# Nanobody swaps against a DUF488 domain-containing protein

A tryptophan on a surface loop was the most distinctive residue of this site, offering a broad aromatic face next to a charged lysine and glutamate. The target was a DUF488 domain-containing protein from Enterobacterales, possibly a single domain of it, and the binder was a nanobody. All structures and binding effects described here were model predictions, and experiments might show something different.

Target sequence: MKTSCFSLYKGDGRISIARYAPRNTPAGYRIYNKLAPGSWFNSVSEAKYNELFRNEILAPLDPRRTWDELHAMTGGYEPVLLCWEKPGEFCHRHLVASWFEQELGVTVSEYDPKATPQQALF

Starting nanobody: QVQLVESGGGLVRTGGSLRLSCAASGSLSSIYSMKWYRQAPGLQREWIATIGNLGGTFYASSVEGRFTGSRENEETVYLYLNNLEPEDTAVYYCEVLDPLEGEEYWGQGTQVTVSS

Structure prediction before any mutation:
């Protein structure tokens, strides 16, 4: 499982975890709203965001079930969790990655654009 | 369509302060957040701050504690630059993302020059 953003990753296995998914993204992504931030997402700063995301979004979820649901949604492709923020920007996708790593002992890494020529787009 | 205008750049001495502003025009009802970037000569554009449309703020570690973002209203954000160093010399850009249309809008930038 990997993380990326809508503007960078265009391949298979795309799952949106954004609160609002793009209307003009190419077909073939799925939506997983259970990992989207709450209504507070644009009104709080980082410390409060991390607290609310952990307590309201992650704490009610079973990590193994969530992992299995995400893999089932992609029909055999490696899931790539997407939100809007570019690499290096603050995004809840990194909280989800850390949660899977801590709870399941798996690796969830940010997609490396250097592996694909198309990644030099931005 | 959204148009962005940055202002407030200039020449300041080391340890000085500036306030940058970014004013957006056009349809703002779909605006998700306003972001600040900077680009020093010969370097890649660097993200420095995000101001959510309801006032949430996020900072790059390189500027946290020195720079403060705030929202004046639905159309205008500020970036307060404090304790400026020569390394903060760059063109500062604002960006707006419209998540419903999937469109990114950029300003033309405002120059900040920090003298020793």
């Amino acid at each position: 499982m990997k993380t990326s953003c809508f503007s960078l990753y265009k391949g298979d296995g795309r799952i949106s975890i954004a609160r609002y998914a793009p209307r003009n993204t190419p077909a073939g992504y799925r939506i997983y709203n259970k990992l989207a931030p709450g209504s507070w997402f644009n009104s709080v700063s980082e410390a409060k965001y991390n607290e609310l995301f952990r307590n309201e979004i992650l704490a009610p979820l079973d990590p193994r079930r969530t992992w299995d649901e995400l893999h089932a949604m992609t029909g055999g492709y490696e899931p790539v969790l997407l939100c809007w923020e570019k690499p290096g920007e603050f995004c809840h996708r990194h909280l989800v990655a850390s949660w899977f790593e801590q709870e399941l002992g798996v690796t969830v890494s940010e997609y490396d654009p250097k592996a694909t020529p198309q990644q030099a787009l931005f | 369509q959204v148009q962005l205008v940055e202002s407030g750049g200039g020449l300041v001495r080391t340890g000085g302060s500036l306030r940058l502003s970014c004013a957006a025009s056009g349809s703002l009802s779909s605006i998700y957040s306003m972001k600040w970037y900077r680009q020093a000569p010969g370097l890649q554009r660097e993200w420095i701050a995000t101001i959510g449309n309801l006032g949430g703020t996020f900072y790059a570690s390189s500027v946290e504690g020195r720079f403060t973002g705030s929202r004046e209203n639905e159309e205008t954000v500020y970036l307060y630059l404090n304790n400026l160093e020569p390394e903060d010399t760059a063109v500062y850009y604002c960006e707006v993302l419209d998540p419903l249309e999937g469109e990114e809008y950029w300003g033309q930038g405002t120059q900040v020059t920090v003298s020793s």

Numbering ran sequentially along each chain and followed no antibody scheme. At the start, the nanobody's CDR2 lay along target residues Asn42 to Glu46. Its CDR3 covered the tryptophan, Trp84, and formed salt bridges with target Arg23 and Lys86, while binder Lys35, Tyr37 and Trp47 gathered around target Glu89. A script chose the swaps, all of them in the binder, and each trial was compared with the working design, meaning the best one so far.

Trial 1. The short version for Leu54Ile in CDR2 was likely worse binding. Leu54 had rested against target Asn42 and Ser43, with a main-chain hydrogen bond to the backbone of Asn42. The variant could not be placed reliably on the target, so its contacts were unknown. Isoleucine branches closer to the backbone than leucine, which may have disturbed the shape of this turn.

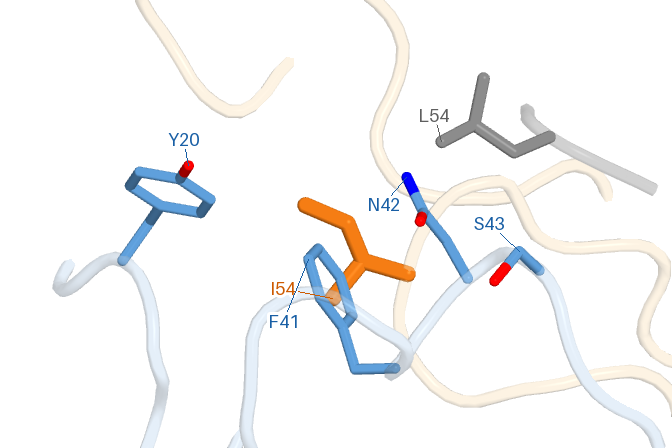
Leu54Ile is overlaid on the earlier pose near Asn42 and Ser43, with the old side chain gray, the new one orange and target residues blue. Only one of the repeated predictions is pictured each time, with dashes for its possible hydrogen bonds; the text goes by what most predictions agree on, which may be fewer bonds.

Trial 2. For Gly56Trp, also in CDR2, predicted affinity declined from that of the working design. Gly56 had been hydrogen-bonded, backbone to backbone, with target Asn42, and no dependable pose emerged with tryptophan. Such a close approach between main chains may have left little room for a side chain.

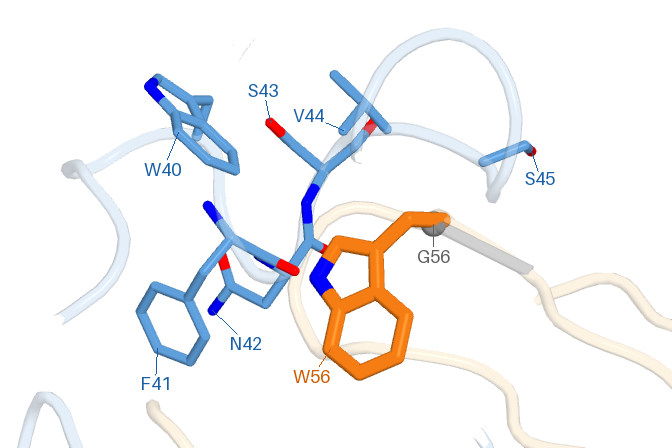
Gly56Trp is overlaid on the earlier pose beside target Trp40 to Ser45.

Trial 3. Between Asn53Thr and the working design, the predicted advantage went to the working design. The CDR2 asparagine had formed a hydrogen bond with target Asn42, whereas the variant's position on the target was uncertain. Threonine can also make hydrogen bonds, but its shorter, branched side chain may not have reached the same partner.

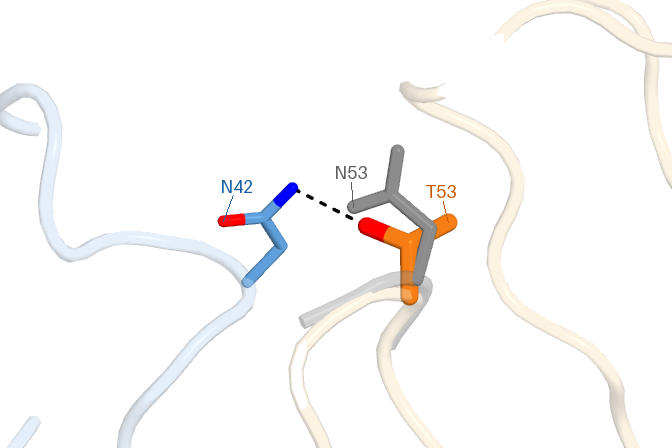
Asn53Thr is shown with target Asn42.

Trial 4. Introduced into the working design, Gly56Asn produced a loss in predicted binding. No convincing complex was found, so the backbone bond to target Asn42 could not be confirmed. Asparagine is much smaller than tryptophan and often substitutes for glycine in turns, so the result suggested a need for glycine itself.

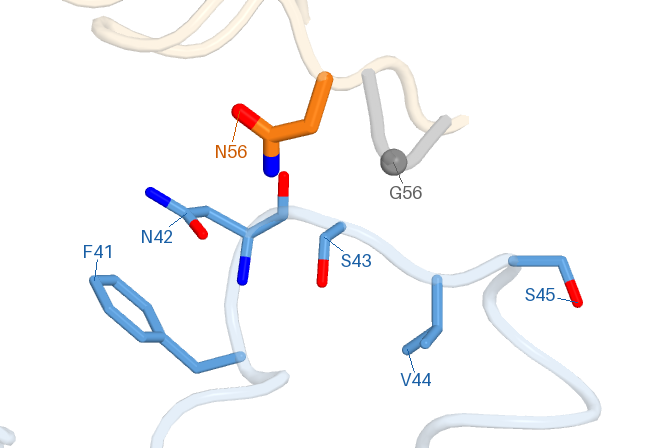
Gly56Asn is shown beside target Phe41 to Ser45.

Trial 5. Gly55Lys, Gly56Leu and Leu100Tyr together came out as likely worse binding. Besides the backbone bond at Gly56, the old contacts had been faint: Gly55 grazed target Asn42 and Ser43, and Leu100 in CDR3 grazed target Arg23. The variant had no reliable pose. Replacing Gly56 was a plausible cause, but this trial could not separate the swaps.

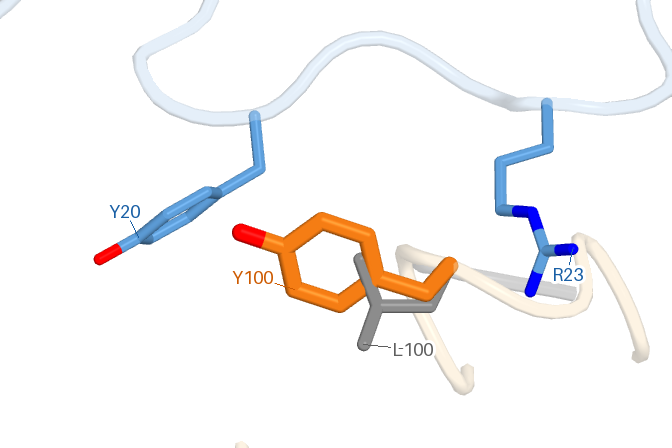
Leu100Tyr is overlaid on the earlier pose near target Tyr20 and Arg23.

Trial 6. With Gly56Leu alone, modelled affinity fell below that of the working design. A trustworthy pose was again lacking, and this swap could by itself have accounted for the previous result. Aromatic, polar and aliphatic replacements had now all fared worse, which pointed to a shortage of space beside target Asn42 or a backbone conformation that favored glycine.

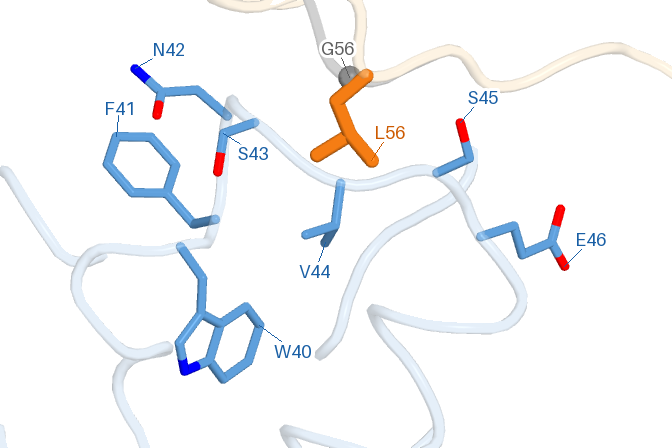
Gly56Leu is overlaid on the earlier pose beside target Trp40 to Glu46.

Trial 7. Gly55Ala against the working design was a comparison that the predictions decided for the working design. Gly55 had only brushed target Asn42 and Ser43, yet adding a methyl group left the complex without a clear pose. Those light contacts did not explain the loss. The glycine may have allowed CDR2 to bend so that its neighbors could reach the target.

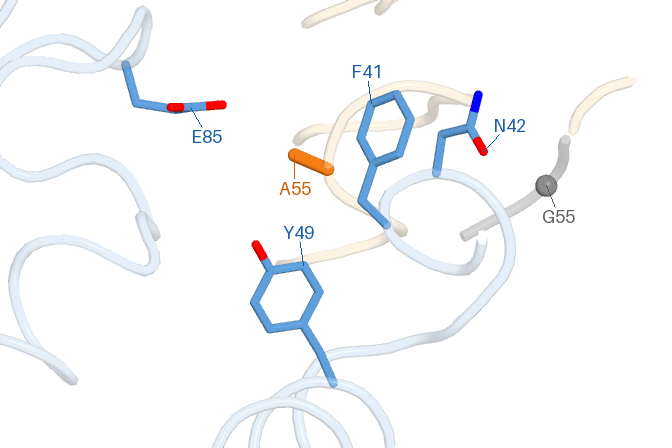
Gly55Ala is shown with target Phe41, Asn42, Tyr49 and Glu85.

Trial 8. Combining Thr57Tyr, Glu95Trp and Glu101Leu reduced predicted binding. Thr57 in CDR2 had hydrogen-bonded to target Ser45. In CDR3, Glu95 had formed a salt bridge with target Lys86, and Glu101 had paired with target Arg23 while making a backbone hydrogen bond to Asn24. The variant could not be positioned with confidence. Neither new residue in CDR3 could supply a salt bridge, but no single swap could be blamed.

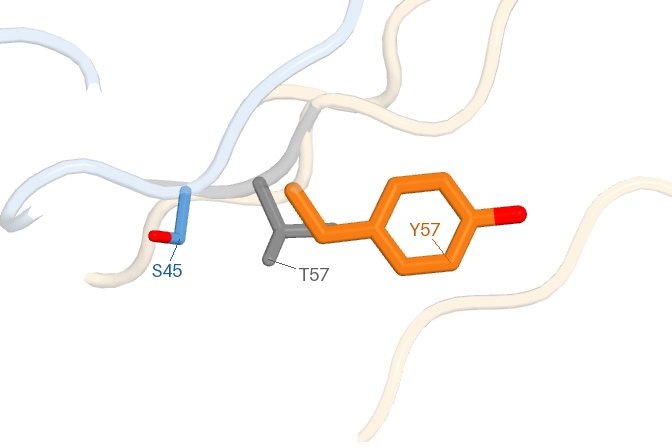
Thr57Tyr is shown with target Ser45.

Trial 9. The short version for Glu101Pro was likely better binding, and the variant became the working design. Proline gave up the salt bridge to target Arg23 but kept the backbone hydrogen bond to Asn24, and neighboring binder Leu100 gained a backbone hydrogen bond to Arg23. The proline ring may have held CDR3 in a suitable shape. An exposed salt bridge competes with water, so losing it may have cost little.

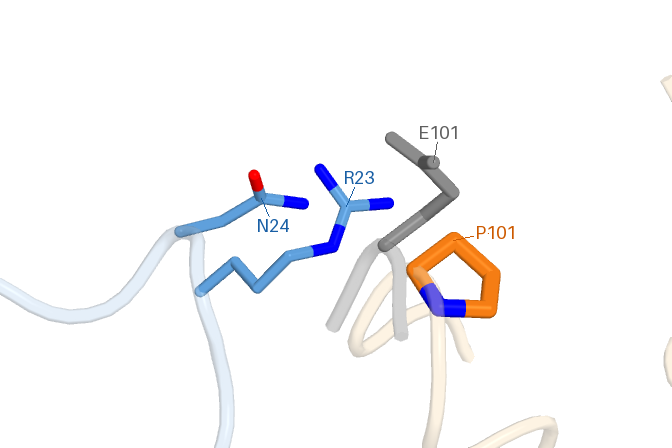
Glu101Pro is shown with target Arg23 and Asn24.

Trial 10. With Ser30Gly, Lys35Arg and Pro99Tyr, predicted affinity improved greatly over the working design, and all three were carried forward. Pro99 in CDR3 had lain against target Trp84, whereas tyrosine reached Tyr20 and Phe41 as well. In CDR1, position 30 had no steady contact before or after, and Arg35 kept the salt bridge to target Glu89 while sitting near the like charge of Lys86. Binder Ile31, Tyr32 and Ser33 newly engaged target Asn42, the latter two through hydrogen bonds. Meanwhile, binder Leu54 lost its hold on Asn42 and Glu95 lost its bridge to Lys86. Tyrosine's fit among the aromatic rings was an attractive explanation, although the swaps were not tested separately here.

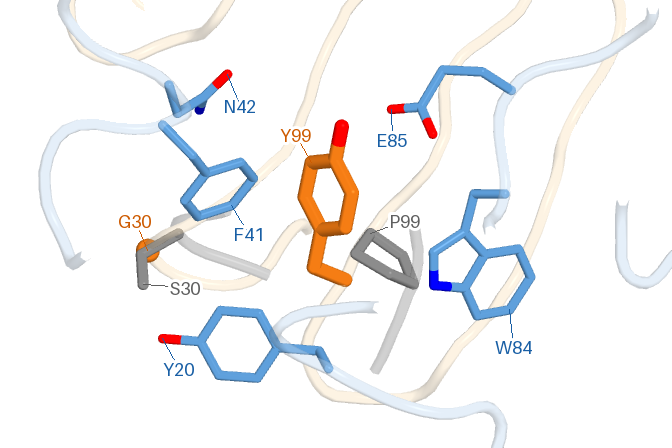
Pro99Tyr and Ser30Gly are shown with target Tyr20, Phe41, Asn42, Trp84 and Glu85.

Trial 11. Setting Ser33Arg, Leu54Phe and Glu104Pro against the working design gave the working design a large predicted advantage. Ser33 had hydrogen-bonded to target Asn42, Leu54 had leaned on Ser43, and Glu104 in CDR3 had formed a salt bridge with Lys86. No credible pose was obtained. Crowding near Asn42 and removal of the acidic partner for Lys86 were both possible causes.

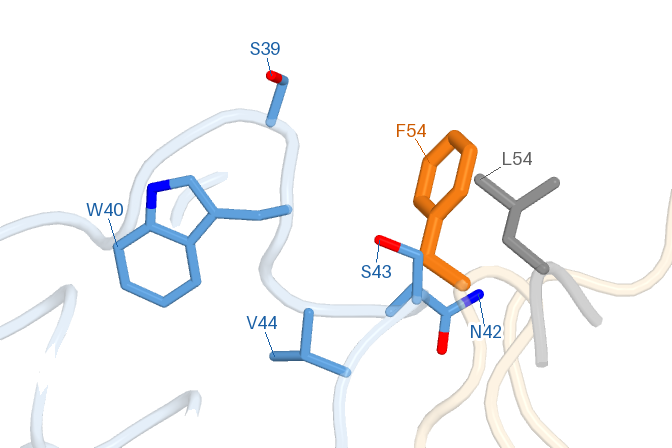
Leu54Phe is overlaid on the earlier pose near target Trp40, Asn42 and Ser43.

Trial 12. Introduced alone, Tyr99Asn produced a large loss in computed binding. Tyrosine had nestled among target Tyr20, Phe41 and Trp84, and the asparagine variant had no well-defined placement. A short polar amide probably could not cover those rings. This supported an important role for Tyr99 in the working design.

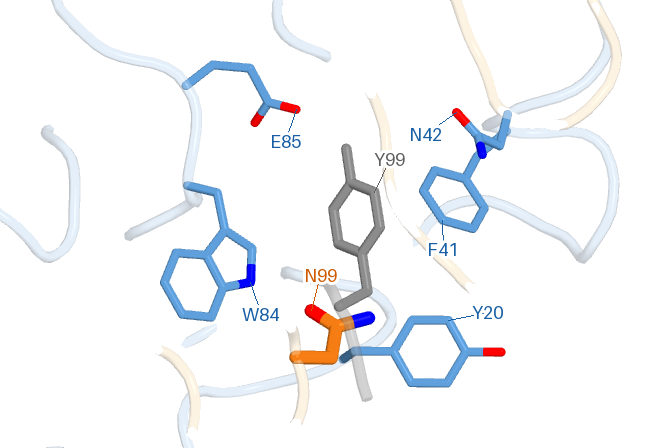
Tyr99Asn is overlaid on the earlier pose near target Tyr20, Phe41 and Trp84.

Trial 13. Arg35Lys, a return to the starting residue, came out as likely better binding and was adopted into the working design. Lysine kept the packing and salt bridge with target Glu89, without arginine's close approach to the positive Lys86. Binder Glu95 regained its bridge to Lys86, and framework Trp47 came to rest on target Phe90. The smaller charged group apparently fitted this cluster better, which suggested that the gain in trial 10 had come despite the arginine.

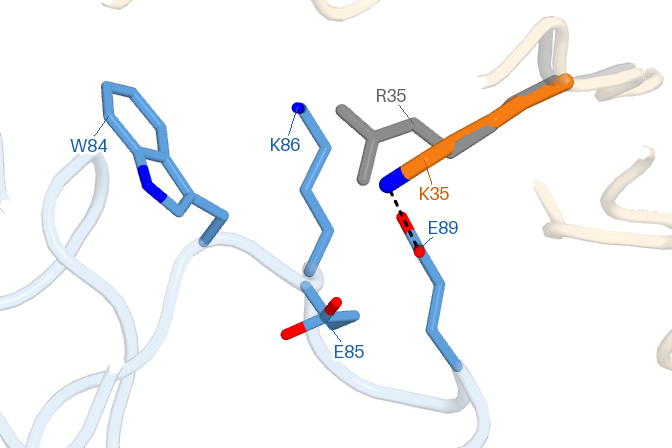
Arg35Lys is shown with target Trp84, Glu85, Lys86 and Glu89.

Trial 14. For Leu54Gln, Thr57Phe and Tyr99Met, predicted affinity dropped far below that of the working design. Gln54 still lay against target Ser43, but Phe57 lost the threonine's hydrogen bond to Ser45 and only skimmed Val44 to Glu46. Met99 retained Phe41 while losing Tyr20 and Trp84. Binder Ser33 also lost its bond to target Asn42, and Trp47 its packing on Phe90. Methionine seemed a poor substitute for a broad ring, though its share of the loss was unknown.

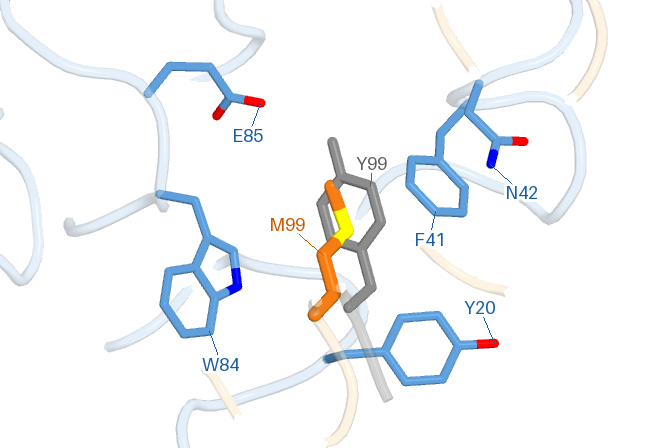
Tyr99Met is shown with target Tyr20, Phe41, Asn42, Trp84 and Glu85.

Trial 15. Between Leu97Ala and the working design, the predictions strongly favored the working design. Leu97 in CDR3 had pressed against target Trp84, and the alanine variant yielded no dependable complex. Trimming the side chain to a methyl group probably uncovered part of the tryptophan, leaving a gap that Tyr99 could not fill.

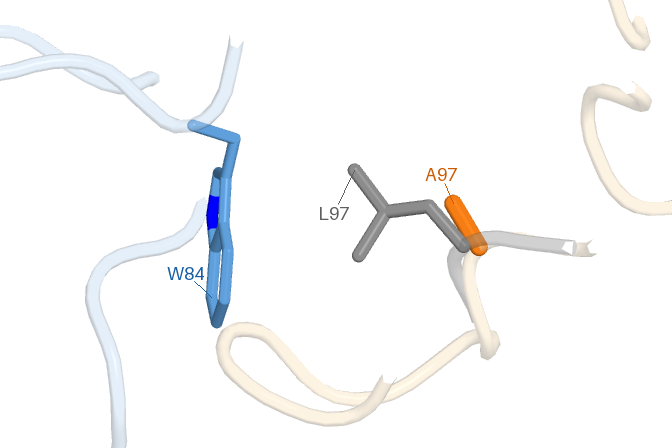
Leu97Ala is overlaid on the earlier pose beside target Trp84.

Trial 16. Tyr99Asp produced a steep loss in modelled binding. As with asparagine, the pose was uncertain and the packing on target Tyr20, Phe41 and Trp84 could not be confirmed. A negative charge among these rings and near target Glu85 may have been unfavorable. However, neutral asparagine had also fared badly, so the missing ring was the simpler explanation.

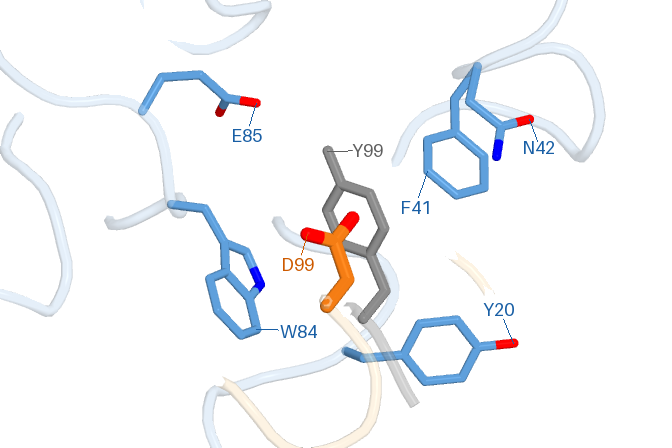
Tyr99Asp is shown with target Tyr20, Phe41, Asn42, Trp84 and Glu85.

Trial 17. The short version for Ile31Tyr in CDR1 was likely worse binding. By this stage Ile31 lay against target Phe41, and tyrosine did the same, so the contacts did not account for the decline. An aromatic ring next to the target's aromatic patch was evidently no guarantee of a predicted gain.

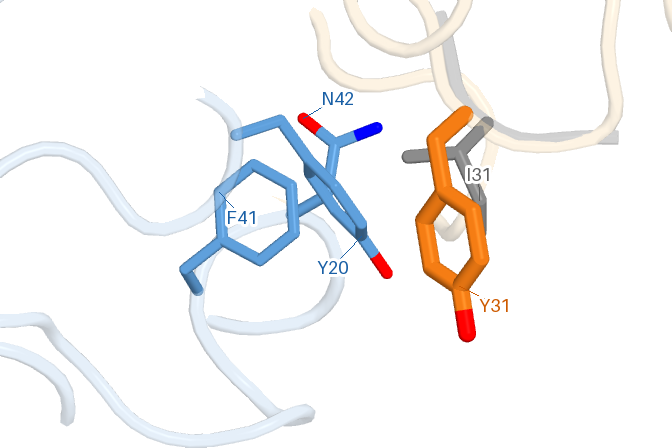
Ile31Tyr is shown with target Tyr20, Phe41 and Asn42.

Trial 18. With Gly52Glu, Gly55Lys and Glu104Asp, computed affinity declined sharply from the working design. Glu52 packed against target Asn42, which glycine had only grazed, and binder Leu54 did so too, while Lys55 made slight contact. However, CDR1 lost the packing of Ile31 on target Phe41 and the hydrogen bonds from Tyr32 and Ser33 to Asn42. The shorter Asp104 kept the bridge to target Lys86 but lost glutamate's packing on Trp84. Added bulk in CDR2 may have displaced CDR1, although the swaps could not be judged individually.

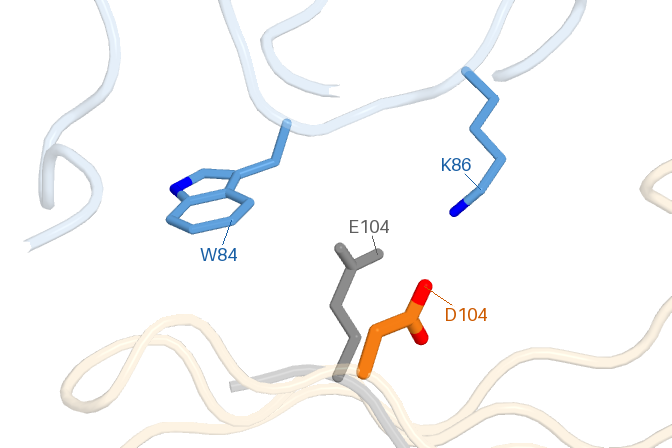
Glu104Asp is shown with target Trp84 and Lys86.

Trial 19. Lys35Leu, Asn53Ser and Leu100Tyr against the working design left the working design far ahead in predicted binding. Lys35 had paired with target Glu89 and Asn53 had hydrogen-bonded to Asn42. Leu100 had rested on target Tyr20, with its backbone bonded to Arg23. The variant lacked a reliable pose. Leaving Glu89 without its positive partner was one plausible cause, but the other swaps may also have contributed.

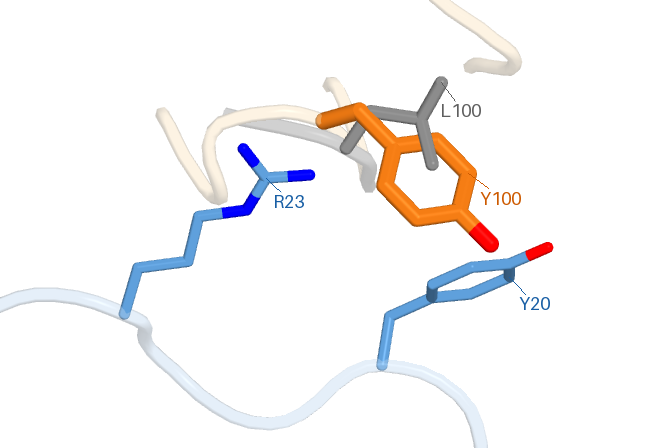
Leu100Tyr is overlaid on the earlier pose near target Tyr20 and Arg23.

The best design overall was the one from trial 13, which differed from the start by Ser30Gly, Pro99Tyr and Glu101Pro. It was predicted to bind far better than the starting nanobody, and its interface was modelled with confidence.

Final nanobody: QVQLVESGGGLVRTGGSLRLSCAASGSLSGIYSMKWYRQAPGLQREWIATIGNLGGTFYASSVEGRFTGSRENEETVYLYLNNLEPEDTAVYYCEVLDYLPGEEYWGQGTQVTVSS

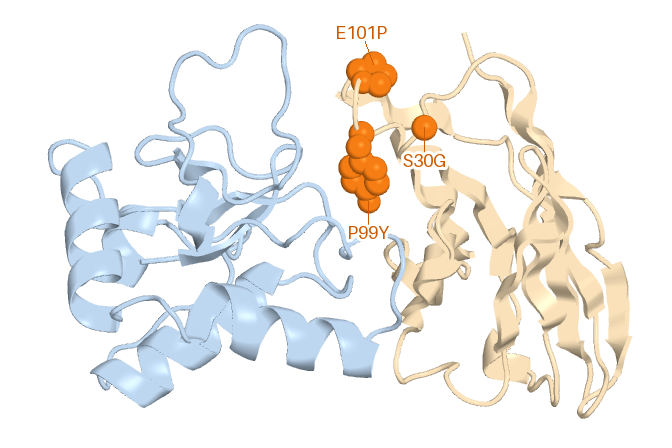
The whole final complex is shown with the target pale blue, the binder pale orange and the side chains that differ from the start as orange spheres.

Taken together, the predictions favored broad hydrophobic cover for target Tyr20, Phe41 and Trp84. Tyrosine at binder position 99 spanned that patch, supported by leucine at 97 and isoleucine at 31. Nearby, proline at 101 was preferred to glutamate, even at the cost of a salt bridge.

Around target Asn42 to Ser45, the predictions favored a close fit with hydrogen bonds from binder Tyr32, Ser33, Asn53, Gly56 and Thr57, with glycine kept at 55 and leucine at 54. The charged loop was best matched by lysine at binder position 35 for target Glu89 and glutamates at 95 and 104 for target Lys86, though the glutamates were only changed alongside other swaps. Binder Tyr37, Trp47 and Phe58 also contacted the site but were never varied. The changes to avoid, according to the predictions, were side chains at 55 or 56, branching near the backbone at 53 or 54, arginine at 35, tyrosine at 31, alanine at 97 and short polar residues at 99.